Side-chain changes in a minibinder against a Tunicatimonas DUF4920 domain-containing protein

Target, the DUF4920 domain-containing protein (possibly one domain of it): MKTCLYALVLCLTVHLAEAQEYFGEKITEENIVPSDELVNALVKTGSTQTKVSGEVTGVCQMKGCWMTVNMGNNQEMMVRFKDYGFFVPKDITGQTVVIEGQALMDTVSVEDQRHYAEDAGLSEEEISSITEPKTQLSFVADGVILKEKE

Starting binder, 70 residues: NLLKIILKKIKKQLEEMMEYMFKQLRQYAKSLPEDMDVLKRQRMIERQEHKMEKEMSKMQKIIEFIEKLL

Co-folded model of the target and the binder:
Amino acid sequence: MKTCLYALVLCLTVHLAEAQEYFGEKITEENIVPSDELVNALVKTGSTQTKVSGEVTGVCQMKGCWMTVNMGNNQEMMVRFKDYGFFVPKDITGQTVVIEGQALMDTVSVEDQRHYAEDAGLSEEEISSITEPKTQLSFVADGVILKEKE
Amino acid sequence: NLLKIILKKIKKQLEEMMEYMFKQLRQYAKSLPEDMDVLKRQRMIERQEHKMEKEMSKMQKIIEFIEKLL
Repeated sequence: MKTCLYALVLCLTVHLAEAQEYFGEKITEENIVPSDELVNALVKTGSTQTKVSGEVTGVCQMKGCWMTVNMGNNQEMMVRFKDYGFFVPKDITGQTVVIEGQALMDTVSVEDQRHYAEDAGLSEEEISSITEPKTQLSFVADGVILKEKE
Repeated sequence: NLLKIILKKIKKQLEEMMEYMFKQLRQYAKSLPEDMDVLKRQRMIERQEHKMEKEMSKMQKIIEFIEKLL
């Protein structure tokens, strides 16, 4: 009796511990590269295959076909998904993600920045405040882990 | 009422059209060689997305407007 009860409890706790969601290819949380290491690699090569973690700051409201991720140190990264083969939920702003794929250094025009802001649902005032081109981190994810809030 | 039925039908047609456009984008990506340079391949896909994104954004705005009316 007690031995079967402990086994049942352990099975239940294991299921609760697996509350993460996976999108695209299944990846692991091992070997996550710090954001300063990523930036240094991109400055040298322009692109790199890597795995990073950050907080979601925006998601495409059409189908979740892109997201923006805060990498720390005031760096935001535009994340797209390989070949549009998978998307993320639209309501995940504030959650942590782990992404694996190709990181890129990109220059984004004012027109493109405003278009992305419209798709993110930003106000006209916020959109009109975008007046200069910027260099932006971009990422094409092969896979995504969506971590639970808290 | 009749107006809400018409609006729901229009919304559904727009959603189906947007889904079709995403299917077209996935077909475009599949048409590119997998052994193509990764950066070049990605930039071509993003350029194609950008061409379609203007029309998809318009449809999404109309859908959102209809949702407010319903």

The site on the target included a loop stretch bearing Q61, M62, K63 and C65, and another bearing D83, Y84, G85 and F87. Alongside them were the strand residues R80, Q102, L104, D106 and V140 and the helical residues D112, Y116 and D119. The binder met this surface with two helices. All structures and binding changes here came from a computational model, and none was measured. Each round was built on the best design so far, called the baseline, and compared with it.

In round 1, the E46Q replacement was neutral with respect to predicted affinity. E46, in the binder's second helix, had packed against target R80 and formed a salt bridge with it. Glutamine kept the packing without the charge. The pose shifted, bringing binder Q42 onto target L104 and taking binder E53 away from target H115. The salt bridge appeared dispensable in this setting.

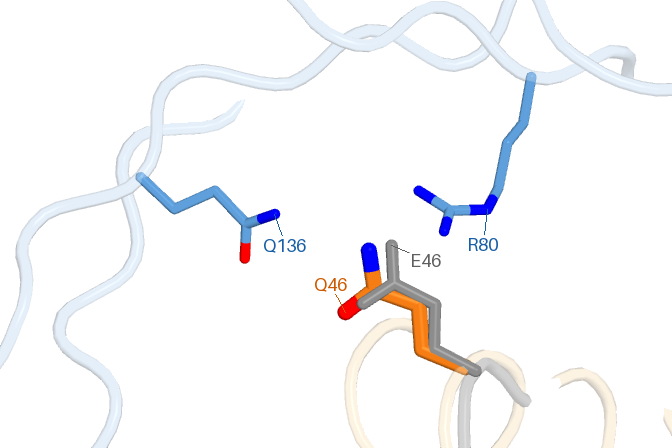
E46Q near target R80 and Q136, with the old binder laid onto the new pose, the old side chain in gray, the new one in orange and target residues in blue. In every panel, a dashed line is a polar contact in that particular model; the text counts only contacts that most of the models share.

Round 2 tested Q42W, and computationally this binder bound comparably to the baseline. Q42, in the second helix, had rested on target V140. The broad tryptophan ring reached R80, L104 and S138 as well, and binder V38 gained contact with L104, while binder E53 lost its packing on H115. Covering more of the strands brought no net gain.

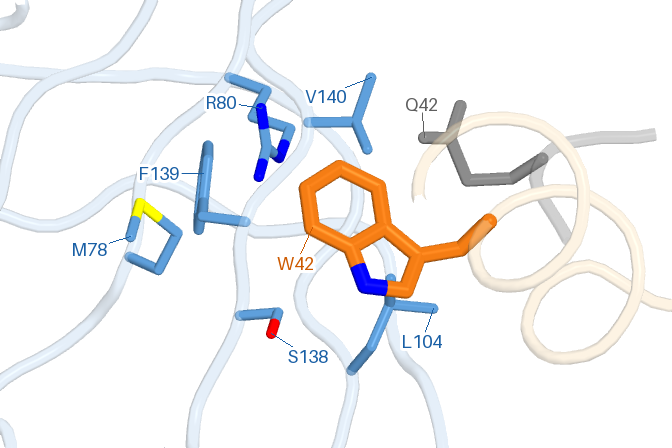
Q42W with target M78, R80, L104, S138, F139 and V140.

Round 3 combined L25G/A29H/M56W, and predicted affinity was lower. In the first helix, L25 had packed on target Y84 and A29 on D83, while M56 in the second helix had only grazed M62. The model could not place the variant reliably. Glycine removes a hydrophobic side chain and destabilizes helices, and the two larger residues may have crowded the interface, but the three effects could not be separated.

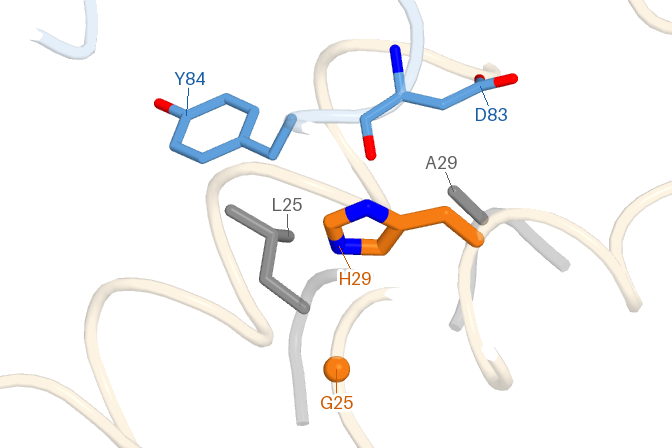
A29H and L25G with target D83 and Y84.

Round 4 introduced E46W/K54N, which, going by the model, likely had no effect on binding. Tryptophan exchanged the salt bridge to target R80 for packing across R80, L104 and S138. Binder position 54 had no stable target contact before or after. Binder H50 gained target Y116, and binder E53 lost H115. As in round 1, position 46 seemed to manage without a negative charge.

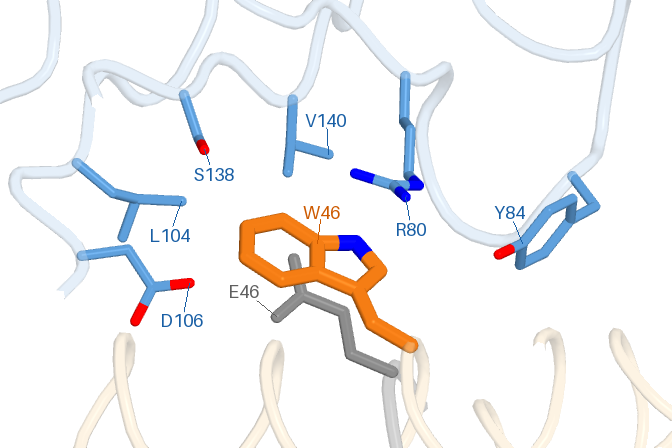
E46W with target R80, Y84, L104, D106, S138 and V140.

In round 5, E49A probably made no difference to modelled binding. Alanine still touched target Y84 from the second helix, as glutamate had. Binder K54 gained a salt bridge to target E111 and packing on H115, while binder E53 lost its hydrogen bond to H115. A short side chain was apparently enough here in the starting design.

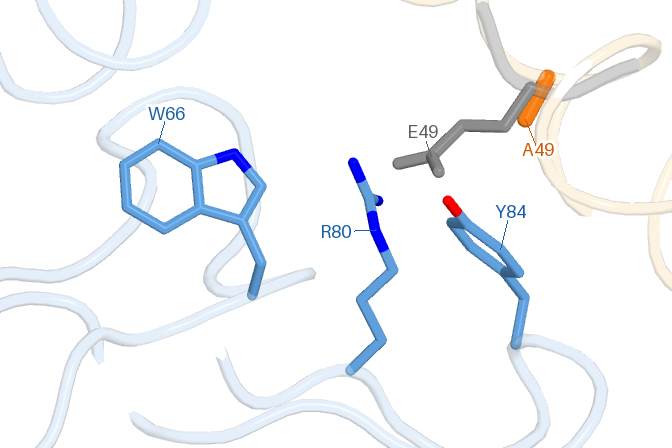
E49A with target W66, R80 and Y84.

Under R26K, in round 6, predicted affinity held steady. R26 in the first helix had lain against target Y84 and G85, whereas lysine only brushed those residues and D83. Lysine preserves the positive charge and suits a helix, which may explain why the looser contact was tolerated.

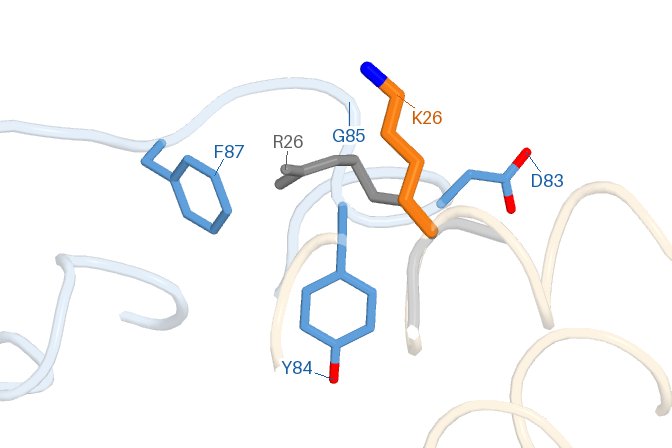
R26K with target D83, Y84, G85 and F87.

The E64K replacement in round 7 left computed affinity about the same. E64, late in the second helix, had made only glancing contact with target Q61. The variant's pose was uncertain, so this was weak evidence that the position tolerates a charge reversal.

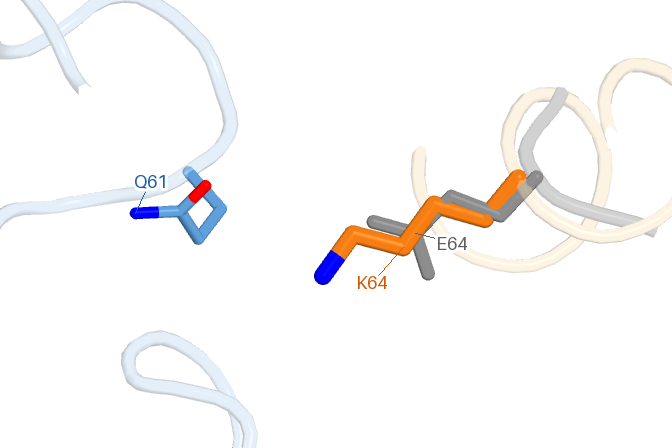
E64K near target Q61, with the variant laid onto the earlier design's pose.

In round 8, the binder carrying K61R was computed to bind much like the baseline. Binder K61 had formed a salt bridge with target E118, but arginine found no lasting partner despite having the same charge. That ion pair likely contributed little. The starting design remained the baseline.

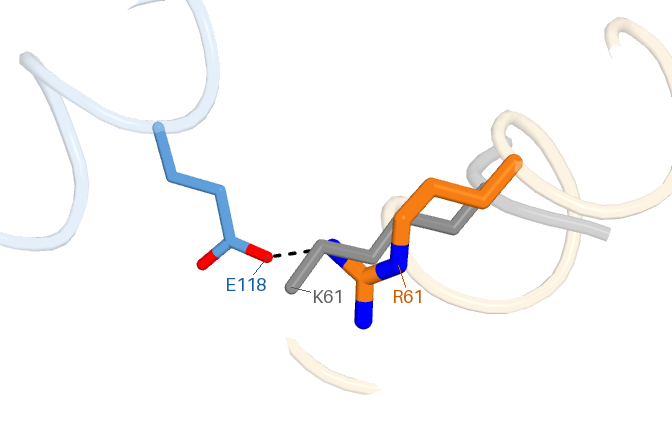
K61R with target E118.

Round 9 tried E19D, and predicted affinity was higher. Both acids formed a salt bridge from the first helix to target K63, although aspartate is shorter by one methylene. The pose shifted: binder L39 gained target D106, binder H50 gained Y116, and binder E53 left H115. The shorter link may have favored a better seating of the binder, though the contacts alone did not settle the cause. E19D was carried forward.

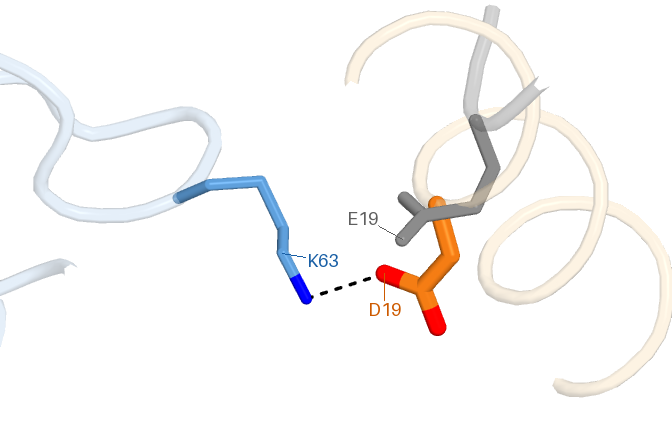
E19D with target K63.

Round 10 made R26P, which by the model's account likely diminished binding. In the new baseline, R26 packed on target Y84 and hydrogen-bonded to its backbone. The variant had no dependable pose. Proline cannot supply that bond and also lacks the backbone NH that a helix needs. Since lysine had been tolerated earlier, a disturbed first helix was a plausible cause.

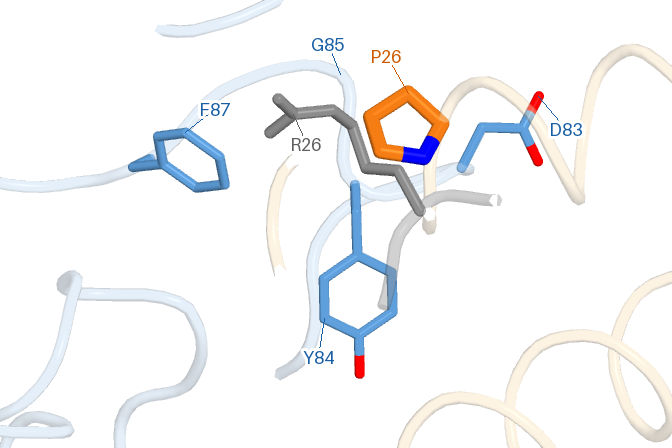
R26P with target D83, Y84, G85 and F87.

In round 11, R41A/R43H/Q60E probably impaired binding, with a large predicted loss. All three positions lay in the second helix. R41 had paired with target D83, and R43 with D106 and D112 while hydrogen-bonding to the T107 backbone. Q60 had hydrogen-bonded to the Q61 backbone and packed on M62. No reliable pose emerged. Removing two arginines and adding an acid may have suited this aspartate-rich surface poorly, but no single replacement could be blamed.

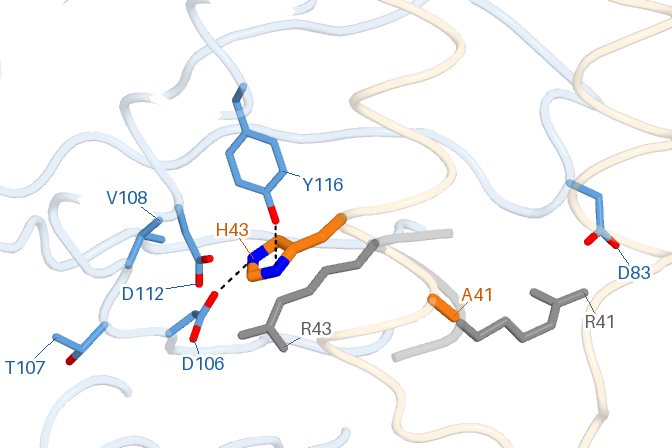
R43H and R41A with target D83, D106, T107, V108, D112 and Y116.

Under A29V/E53L, in round 12, computed affinity went up. Valine extended the first helix's contact from target D83 to Y84 as well. E53 had no stable partner in the baseline, whereas leucine settled against target M62 and C65, a nonpolar patch better suited to a hydrocarbon than to a carboxylate. Binder R43 gained packing on D106 and binder E49 on R80, while the binder's R41 lost its bridge to D83 and its Q42 left V140. Either replacement could have driven the gain, and both entered the baseline.

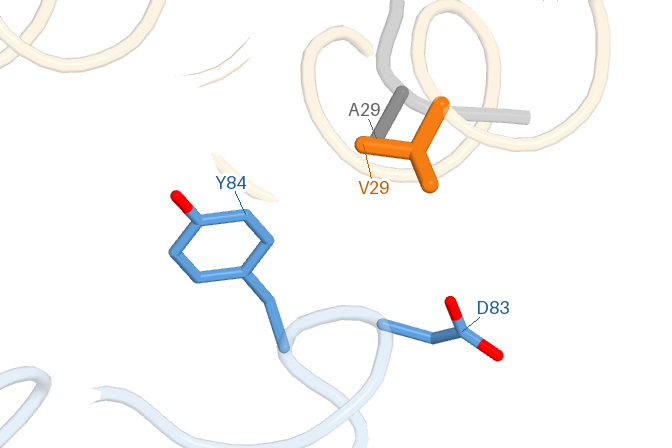
A29V with target D83 and Y84.

In round 13, the Q60F replacement enhanced predicted affinity. Glutamine had packed on target M62, and phenylalanine packed on both Q61 and M62. Aromatic rings associate well with methionine, so fuller nonpolar coverage of this loop was a likely reason. Q60F was kept.

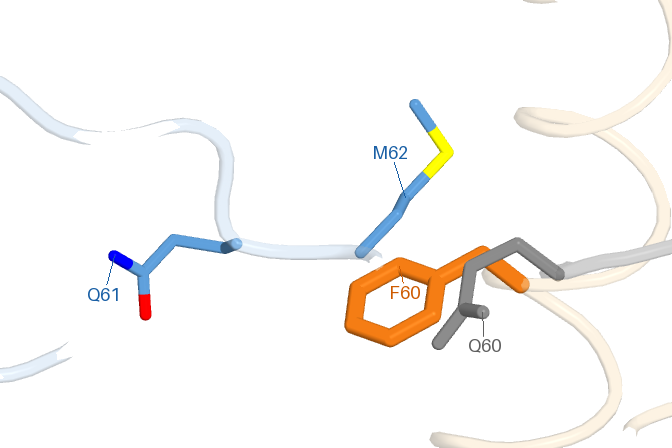
Q60F with target Q61 and M62.

Round 14 tested I45S, and computationally this binder fared far worse than the baseline. Serine still touched target Y84 from the second helix, but a small polar group probably could not bury the ring as isoleucine had. The binder's Q42, R43 and E49 lost their packing on target L104, D106 and R80, respectively. Contacts gained with D83, through binder V29 and R41, did not compensate.

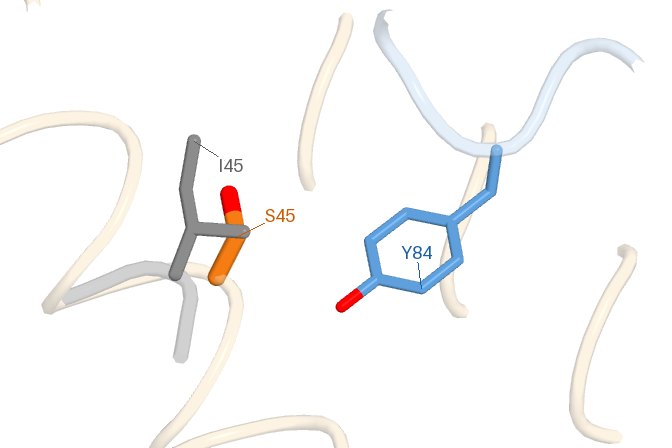
I45S with target Y84.

Round 15 combined M21L/F22I/V38I, and predicted affinity was higher. Binder position 21 had no consistent target contact with either side chain. At position 22, isoleucine retained target K63 and F87 but gave up the phenylalanine's contacts with C65 and Y84. I38 packed on Q102 as valine had. Binder V29 gained contact with D83, and binder M56 with K63. The smaller residue at 22 may have let the helices settle more closely, but none of the three was tested alone. All were carried forward.

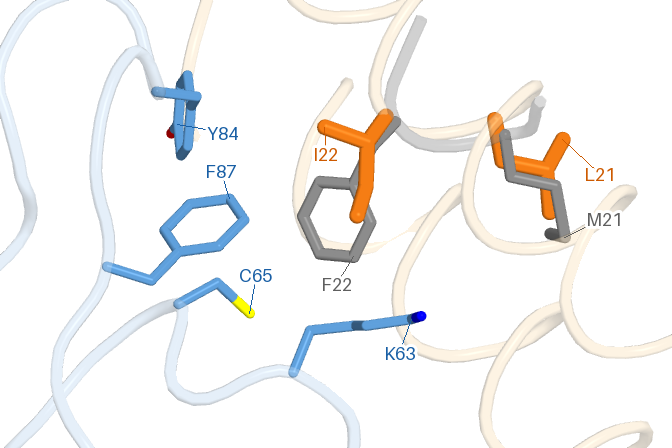
F22I and M21L with target K63, C65, Y84 and F87.

Round 16 introduced K54Y, which the model suggested had little effect on binding. K54 had packed on target D119 and hydrogen-bonded to its backbone, while tyrosine lay on A120 and G121 instead. Binder R47 moved its salt bridge from D112 to D119 and packed on Y116 and D119, and binder R43 lost its packing on D106. These exchanges seemed to balance, and K54 was retained.

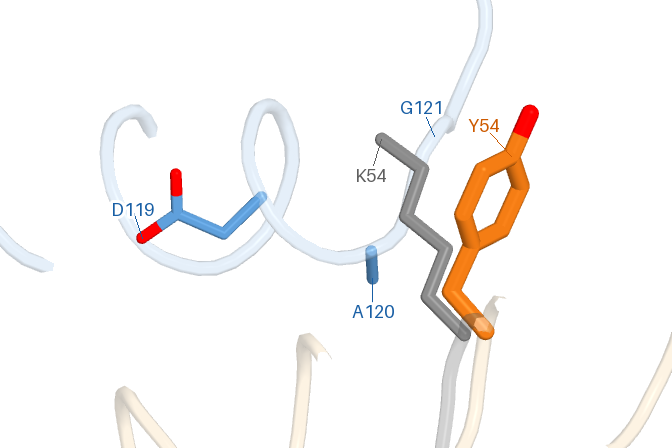
K54Y with target D119, A120 and G121.

The best design was therefore the one from round 15, carrying E19D/M21L/F22I/A29V/V38I/E53L/Q60F. It was predicted to bind far better than the start, with a confidently modelled interface.

Final binder: NLLKIILKKIKKQLEEMMDYLIKQLRQYVKSLPEDMDILKRQRMIERQEHKMLKEMSKMFKIIEFIEKLL

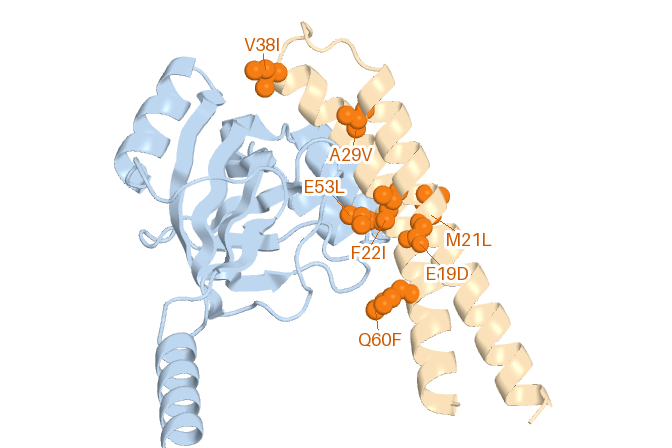
The whole final complex, with the target in pale blue, the binder in pale orange and side chains that differ from the start as orange spheres.

The predictions favored nonpolar coverage of two target loops. Around target Y84, the clearest requirement was a substantial hydrophobic residue at binder position 45, accompanied by L25 and V29. Around target M62 and K63, they favored an aromatic residue at binder position 60 and aspartate over glutamate at 19. L53 and I22 also served this region, although each arrived with other replacements. On the strands, binder I38 and L39 covered target Q102 and L104, and binder R43 and R47 supplied positive charges opposite target D106 and D112.

Binder positions 42, 46, 49, 54 and 61 tolerated the changes tried, and tryptophan at 42 or 46 offered no predicted advantage. The model disfavored serine at 45 and proline at 26. It also disfavored glycine at 25 combined with bulkier residues at 29 and 56, and the loss of R41 and R43 combined with an acid at 60.